# Design review of an antibody Fv against a minor capsid protein

A lone arginine stood out in this site as the only basic residue among several acidic and hydrophobic ones, almost all of them in loops. The target was a minor capsid protein from the Terrabacteria group, or possibly one domain of it.

Target sequence: MMPIPRRLLRQACTVRVPRDSFYRGEYEEPVTIGRVCYEPASSIGGTANSGGSPHQEQNPVRGTLFIDPRASEGAFEVPAGSLVKVDGMETEAVVRECAAIMCGGRVHHWEVVLK

Starting Fv: VH: QVQLVQSGAEVKKPGASVKVSCKASGYTFTSSDIHWVRQAPGQGLEWMGRINNESGDTKYAPRLQDRVTMTRDTSTSTVYMELSSLRSEDTAVYYCARLGRIKPHYWGQGTTVTVSS VL: DVVMTQSPLSLPVTLGQPASISCKSSQSVPEEKIKYGLNWFQQRPGQSPRRLIYWISKRDSGVPDRFSGSGSGTDFTLKISRVEAEDVGVYYCMQTFEGPRTFGQGTRLEIK

Backbone model:
Amino acid sequence: MMPIPRRLLRQACTVRVPRDSFYRGEYEEPVTIGRVCYEPASSIGGTANSGGSPHQEQNPVRGTLFIDPRASEGAFEVPAGSLVKVDGMETEAVVRECAAIMCGGRVHHWEVVLK
Amino acid sequence: QVQLVQSGAEVKKPGASVKVSCKASGYTFTSSDIHWVRQAPGQGLEWMGRINNESGDTKYAPRLQDRVTMTRDTSTSTVYMELSSLRSEDTAVYYCARLGRIKPHYWGQGTTVTVSS
Amino acid sequence: DVVMTQSPLSLPVTLGQPASISCKSSQSVPEEKIKYGLNWFQQRPGQSPRRLIYWISKRDSGVPDRFSGSGSGTDFTLKISRVEAEDVGVYYCMQTFEGPRTFGQGTRLEIK
Repeated sequence: MMPIPRRLLRQACTVRVPRDSFYRGEYEEPVTIGRVCYEPASSIGGTANSGGSPHQEQNPVRGTLFIDPRASEGAFEVPAGSLVKVDGMETEAVVRECAAIMCGGRVHHWEVVLK
Repeated sequence: QVQLVQSGAEVKKPGASVKVSCKASGYTFTSSDIHWVRQAPGQGLEWMGRINNESGDTKYAPRLQDRVTMTRDTSTSTVYMELSSLRSEDTAVYYCARLGRIKPHYWGQGTTVTVSS
Repeated sequence: DVVMTQSPLSLPVTLGQPASISCKSSQSVPEEKIKYGLNWFQQRPGQSPRRLIYWISKRDSGVPDRFSGSGSGTDFTLKISRVEAEDVGVYYCMQTFEGPRTFGQGTRLEIK
């Protein structure tokens, strides 16, 4: 698997990780991850194509944030439940999951699903 | 540079209370919690609780909940830990610390509290 | 409370040899909580504790790469690939996936 092209890693985001006591609404001070890529969810790929269910999720996916552990500045694996704000977003998104995409026994990149 | 400087050693009798201070510098005091961890002689570490320096909200270890009180003074960037109804098993070194999940950790130098009959 | 059990409690090691310290939690919790809630600390003689590893396997800033962490479920391991004289001290695991935070009993590492 080839590295994420540097021309796509043009954005930055702030991340607020939940404080470890896990009480509602408490988060640590924002940290920045630079050189990331945010892919907003497509309306074509959204609800109409995903399952045929008559019910929508209350918190549909906003998009996917790509973080490269080698190229992204300050990269780390973002916990589910963290708050993320990518350049250009008006409000913070919630991390639904952070998937580690593996290559050769190492993390190639993270795909952070935002809702 | 981040520093946490604690008050000096204390000697107390059983049944008394002790109040240890922890003065923070080198960062925005309200941006991080302060935790307290103690270590009895020759023993391991025990988490006592934490305080949110912005709101003043606290969480305590259930074993200590009835005897420990943590407060802060934002004007002096100082956290206080008070332990009441002291027993000989409370003899320990008491540490204050910034224990973020991602950000670097910083520990105070420790305060020895000796409870002797 | 989650009890963290370390073994061995005393670990004499010859300089340059590997060392391995085990930490076992008393209860299983969802993998998401475990992944972000297991830390390792070093306490050198006469010093305050210092974080070495967070989130099971991530080395803290300034920690030599001879230190590594691993584990899943209830079983976690800290490894030192080649022990150096400066590694003498007590090592603790700590969990933050359930309140209150709890430490293992400590493993005293000494040079034979």

All structures and binding effects here were predicted, and experiments might show something different. Residues are numbered sequentially along each chain, not by an antibody scheme. Each mutant was compared with its parent, the best design at that point.

## CDR-H3 and the neighbouring light-chain aromatics

The first mutant carried heavy-chain I102K, in CDR-H3, where the isoleucine had rested against target V17 and F76. Its predicted affinity was on a par with the parent's, and the change was not kept. The lysine retained F76, lost V17 and made a backbone hydrogen bond to target E28, so gain and loss may have cancelled.

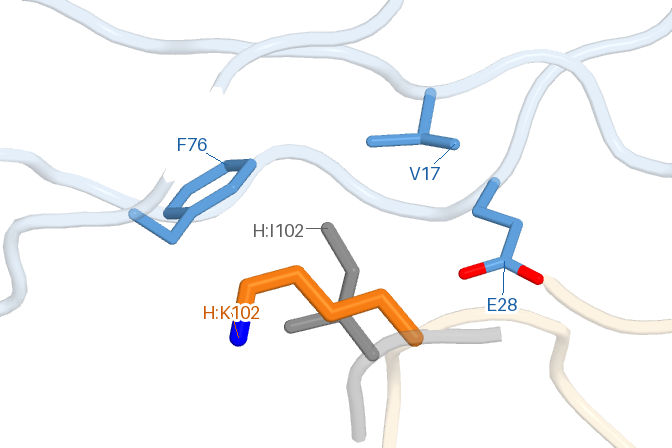
Heavy-chain I102K, with the old side chain in gray, the new one in orange and target V17, E28 and F76 in blue. Only one of the repeated predictions is pictured each time, with dashes for its possible hydrogen bonds; the text counts only contacts that most of the models share.

Heavy-chain R101M replaced the adjacent arginine, which had touched target R19, D20 and E28, hydrogen-bonded to the backbone of target P18, and bonded to E28 through its own backbone. Relative to the parent, the change seemed to leave modelled complex formation unaffected, and arginine stayed. Methionine met target V17 and preserved only the backbone bond to E28, suggesting that the arginine's side-chain contacts were replaceable.

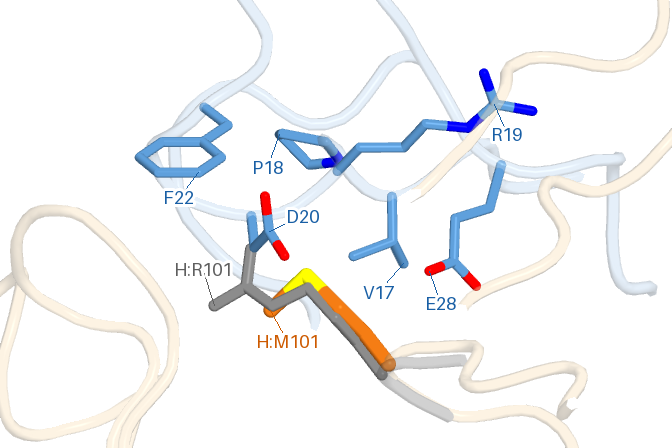
Heavy-chain R101M with target V17, P18, R19, D20, F22 and E28.

Light-chain Y36F removed the hydroxyl from a CDR-L1 tyrosine that had hydrogen-bonded to target E77 and leaned on target P79. Under this change, predicted affinity went up, and the mutant became the parent. The phenylalanine lay against both E77 and P79. Elsewhere, heavy-chain K59 reached target F22 and heavy-chain I102 gained a backbone bond to target E28, while heavy-chain K103 lost its salt bridge to target E29. Ring packing may have suited this spot better than a hydroxyl that had to shed water, although the distant shifts could also have contributed.

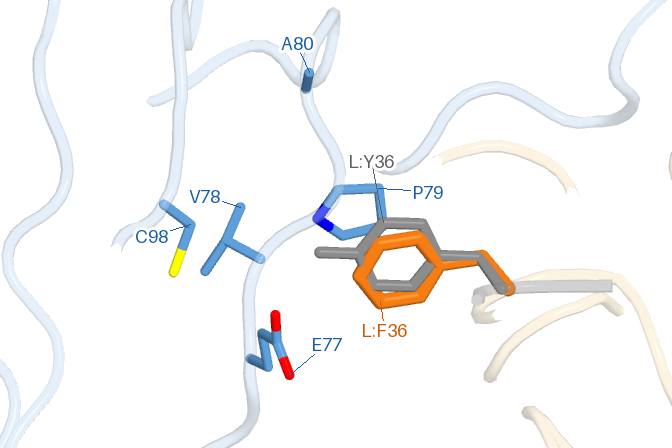
Light-chain Y36F with target E77, V78, P79, A80 and C98.

Light-chain W55L shrank a CDR-L2 residue that had covered target F76 and P79. Its effect was to reduce predicted binding, so tryptophan stayed. Leucine reached only F76, which suggested that the broad indole ring was needed to span both residues.

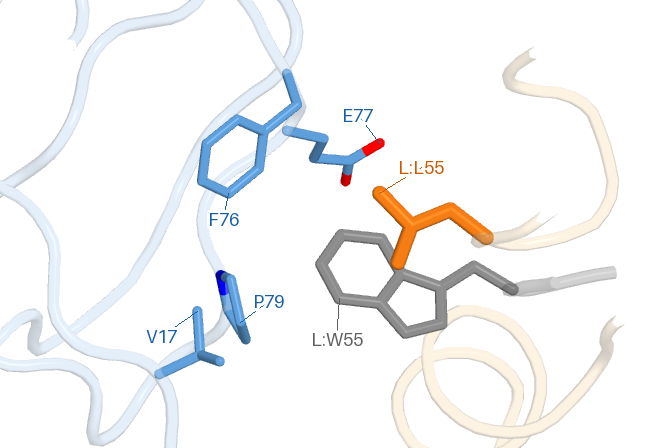
Light-chain W55L with target V17, F76, E77 and P79.

Heavy-chain R101P changed the CDR-H3 arginine, which in this parent touched target R19 and still bonded to target P18 and E28. Applied to this Fv, it was predicted to be detrimental to binding and was dropped. Proline touched E28, but heavy-chain positions 101 and 102 both lost their backbone bonds to it. Light-chain E32 also lost a bond to the backbone of target A80, though heavy-chain K103 regained its salt bridge. Since methionine had been tolerated, the likely cause lay in the backbone, which proline constrains and deprives of its amide hydrogen.

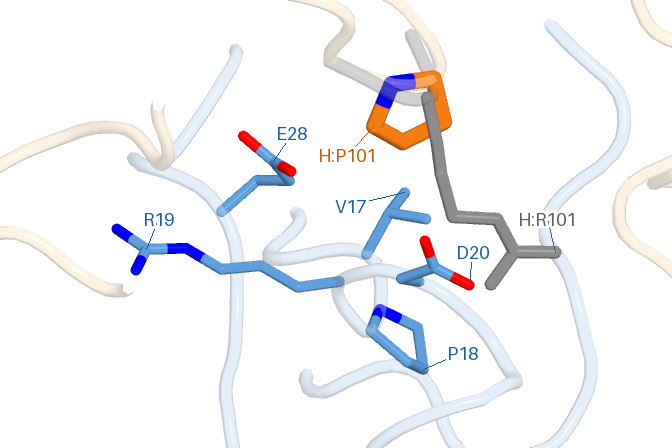
Heavy-chain R101P with target V17, P18, R19, D20 and E28.

## The target stretch from R19 to V31

Heavy-chain D33E lengthened a CDR-H1 aspartate that had touched target R19, formed a salt bridge with it and sat near the like charge of target E26. The mutant showed a gain in predicted affinity and became the parent. Glutamate still touched R19 and remained near E26, but the salt bridge was gone. These contacts did not explain the improvement.

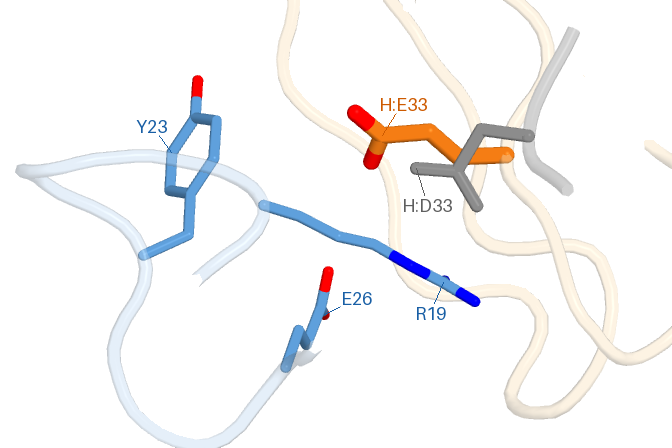
Heavy-chain D33E with target R19, Y23 and E26.

Heavy-chain R50K altered a CDR-H2 arginine that had lain against target Y23 and paired with target E26. Compared with the parent, modelled complex formation appeared unaffected, and the change was set aside. Lysine kept Y23 and formed its salt bridge with target D20 instead, so either acid could apparently serve as the partner.

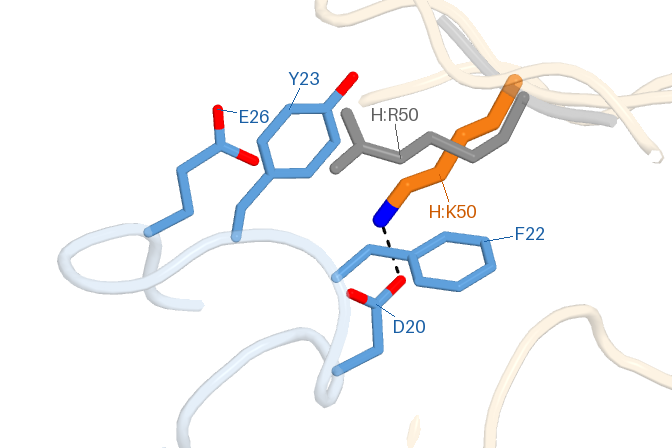
Heavy-chain R50K with target D20, F22, Y23 and E26.

Light-chain F97W enlarged a CDR-L3 ring that had only grazed target S21. Predicted affinity held steady, and the parent was retained. Tryptophan made a backbone hydrogen bond to S21, while heavy-chain E33 came near the like charge of target D20. The larger ring found no new packing, which probably limited its value.

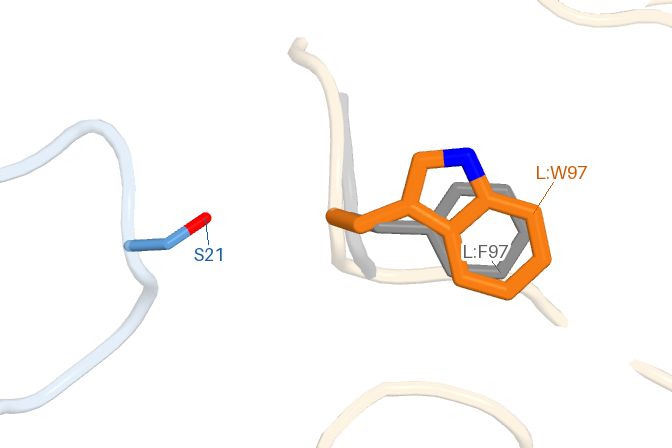
Light-chain F97W with target S21.

Heavy-chain E33Q neutralized the glutamate that had touched target R19 and sat close to target E26. In essence, this left computed binding as it was, and glutamate was carried forward. Glutamine kept R19 and hydrogen-bonded to E26, while heavy-chain R50 lost its contact with target Y23. With glutamine matching glutamate, and glutamate ahead of aspartate, length seemed to matter more here than charge.

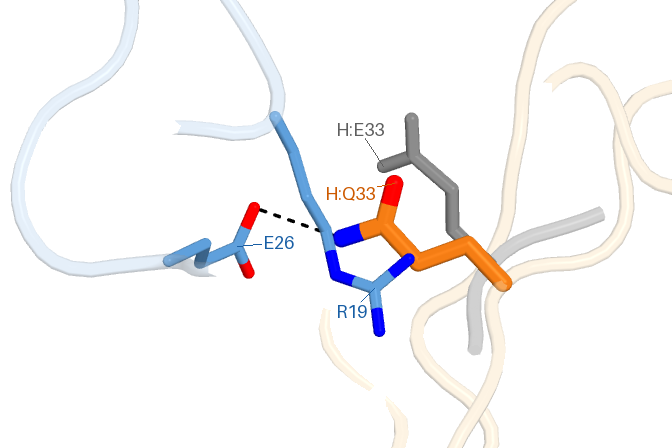
Heavy-chain E33Q with target R19 and E26.

Light-chain E98D shortened a CDR-L3 residue that had just brushed target F22. It was predicted to be neutral for binding and was not adopted. Aspartate had no lasting contact with the target, and presumably there had been little to lose.

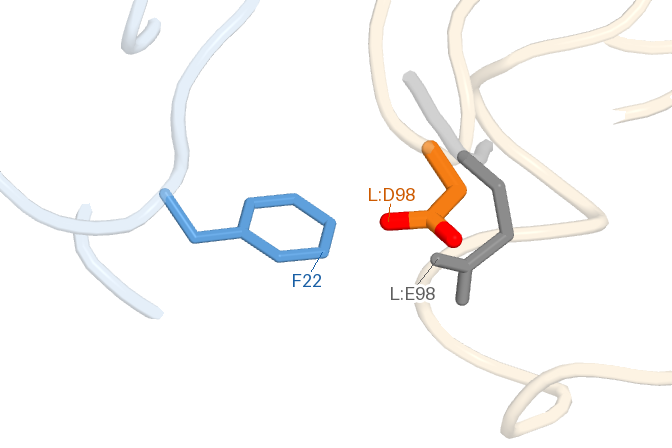
Light-chain E98D with target F22.

Heavy-chain K103H replaced a CDR-H3 lysine that had run along target E28, E29 and V31, with a backbone bond to E28. The result was a gain in predicted affinity, making this mutant the parent. Histidine gave up V31 and that bond, stayed against both glutamates and hydrogen-bonded to the E29 backbone. Farther away, heavy-chain E33 gained a hydrogen bond to target Y23, and light-chain P100 settled against target F22. The compact polar ring may have seated the whole target loop better.

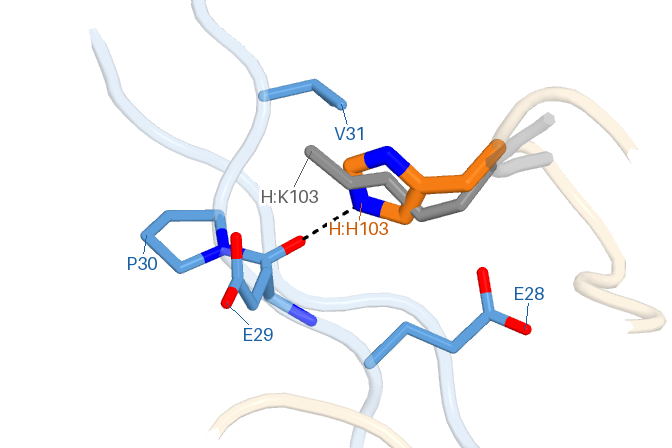
Heavy-chain K103H with target E28, E29, P30 and V31.

## Around target F22 and Y23

Heavy-chain K59M removed the charge from a CDR-H2 residue that had lain against target F22 and Y23. Relative to the parent, it seemed to disfavor complex formation in the model, and lysine stayed. Methionine held F22 but not Y23. Heavy-chain W47 and light-chain P100 both lost F22, and heavy-chain N52 lost its packing against target E26. A new hydrogen bond from heavy-chain R50 to Y23 apparently could not make up for the looser fit.

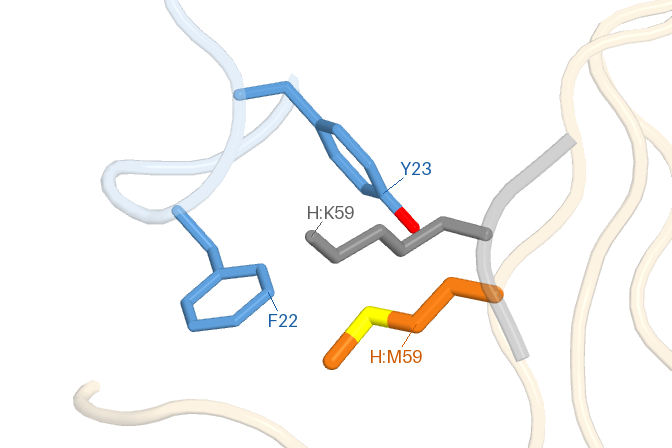
Heavy-chain K59M with target F22 and Y23.

Heavy-chain K59E reversed the charge of the same lysine beside the two target rings. Predicted affinity went down, and the change was discarded. Glutamate touched neither ring and sat near the like charge of target D20. Heavy-chain E33 lost Y23 and heavy-chain W47 lost F22, despite new contacts elsewhere with target D20 and S21. Repulsion probably contributed, but the feature shared with methionine was disturbed packing around the aromatic pair.

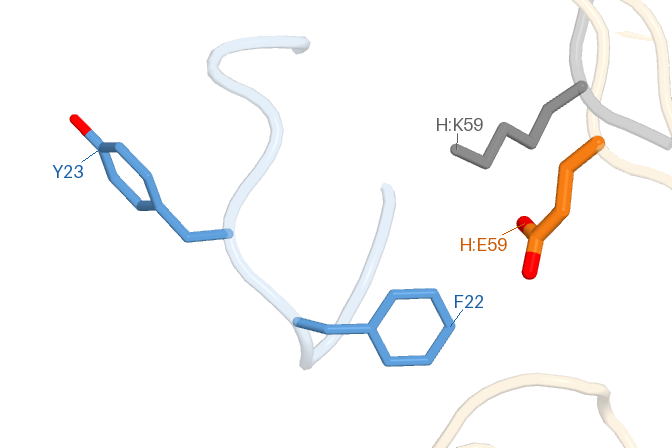
Heavy-chain K59E with target F22 and Y23.

Light-chain P100I replaced the CDR-L3 proline that had rested on target F22. What this did was reduce predicted binding, so proline was kept. Isoleucine made no stable target contact, and heavy-chain E33 lost its hold on target R19 and Y23, although other residues picked up contacts with target D20 and Y23. Proline likely supplied both a surface for F22 and a loop shape that fitted it.

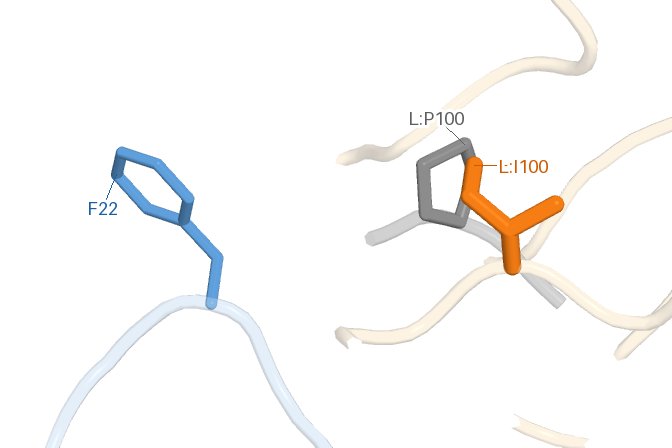
Light-chain P100I with target F22.

## Contacts at target D20 and E29

Light-chain R101K exchanged the CDR-L3 arginine that had formed a salt bridge with target D20. In this Fv the change was predicted to be neutral for binding, and arginine remained. Lysine made the same bridge, suggesting that a positive charge was enough.

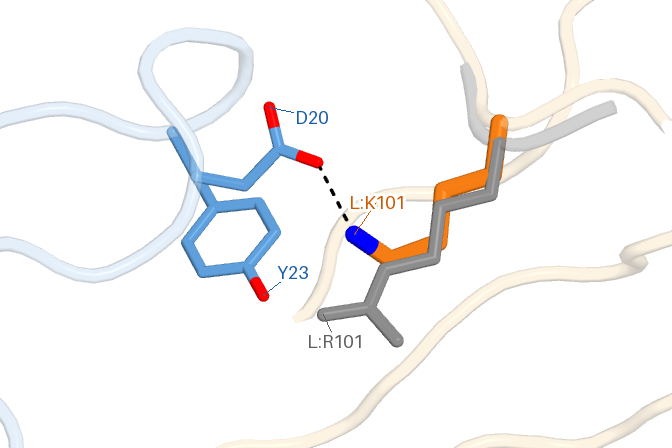
Light-chain R101K with target D20 and Y23.

Heavy-chain S31Y put a large ring in place of a CDR-H1 serine that had touched target E29. Predicted affinity was level with that of the parent, which was retained. Tyrosine made a backbone hydrogen bond to target R19 instead, while packing was lost between heavy-chain N52 and target E26 and between light-chain K35 and target E77. The new bond may have offset those losses.

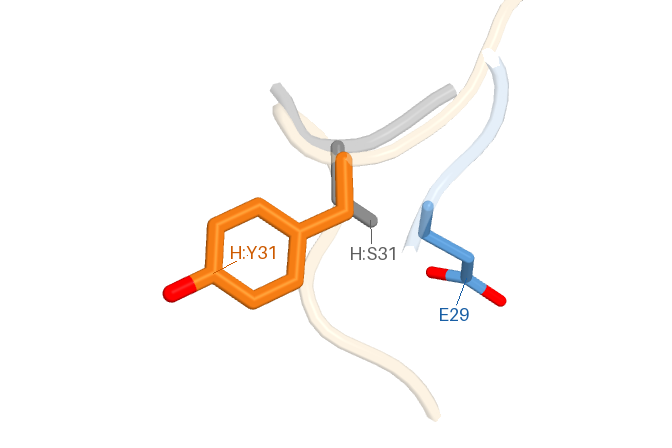
Heavy-chain S31Y with target E29.

## The whole interface

The best design combined light-chain Y36F with heavy-chain D33E and K103H. It was predicted to bind far better than the starting Fv, and its interface was modelled with confidence.

Final Fv: VH: QVQLVQSGAEVKKPGASVKVSCKASGYTFTSSEIHWVRQAPGQGLEWMGRINNESGDTKYAPRLQDRVTMTRDTSTSTVYMELSSLRSEDTAVYYCARLGRIHPHYWGQGTTVTVSS VL: DVVMTQSPLSLPVTLGQPASISCKSSQSVPEEKIKFGLNWFQQRPGQSPRRLIYWISKRDSGVPDRFSGSGSGTDFTLKISRVEAEDVGVYYCMQTFEGPRTFGQGTRLEIK

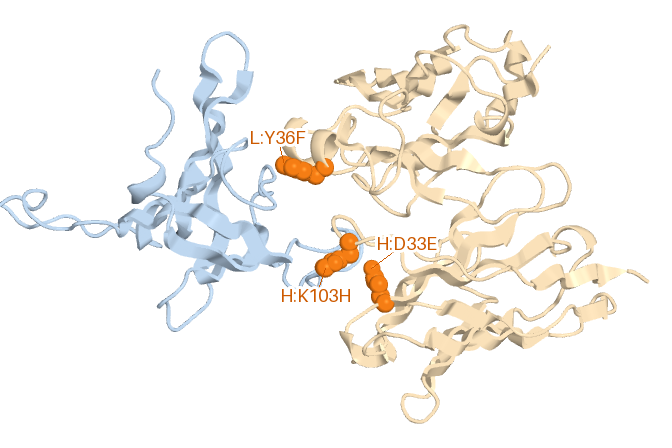
The final complex, with the target in pale blue, the Fv in pale orange and the side chains that differ from the start as orange spheres.

The predictions favored a binder that held two hydrophobic patches and the target backbone running through E28 and E29. At target V17, F76 and P79, they favored phenylalanine over tyrosine at light-chain 36 and a broad tryptophan at light-chain 55, with either isoleucine or lysine at heavy-chain 102. At target F22 and Y23, they favored heavy-chain K59 and light-chain P100, alongside heavy-chain W47 in the framework, which was never varied. In CDR-H3, they preferred histidine at heavy-chain 103 and a residue at heavy-chain 101 whose backbone could bond to target E28.

Among the polar contacts, the predictions preferred the reach of glutamate or glutamine at heavy-chain 33 and accepted arginine or lysine at heavy-chain 50 and light-chain 101. Extra bulk at heavy-chain 31 or light-chain 97 brought no computed benefit. The changes they argued against were proline at heavy-chain 101, leucine at light-chain 55, methionine or glutamate at heavy-chain 59, and isoleucine at light-chain 100. Although the site was acidic, predicted binding seemed to depend more on close packing and backbone hydrogen bonds than on keeping every salt bridge.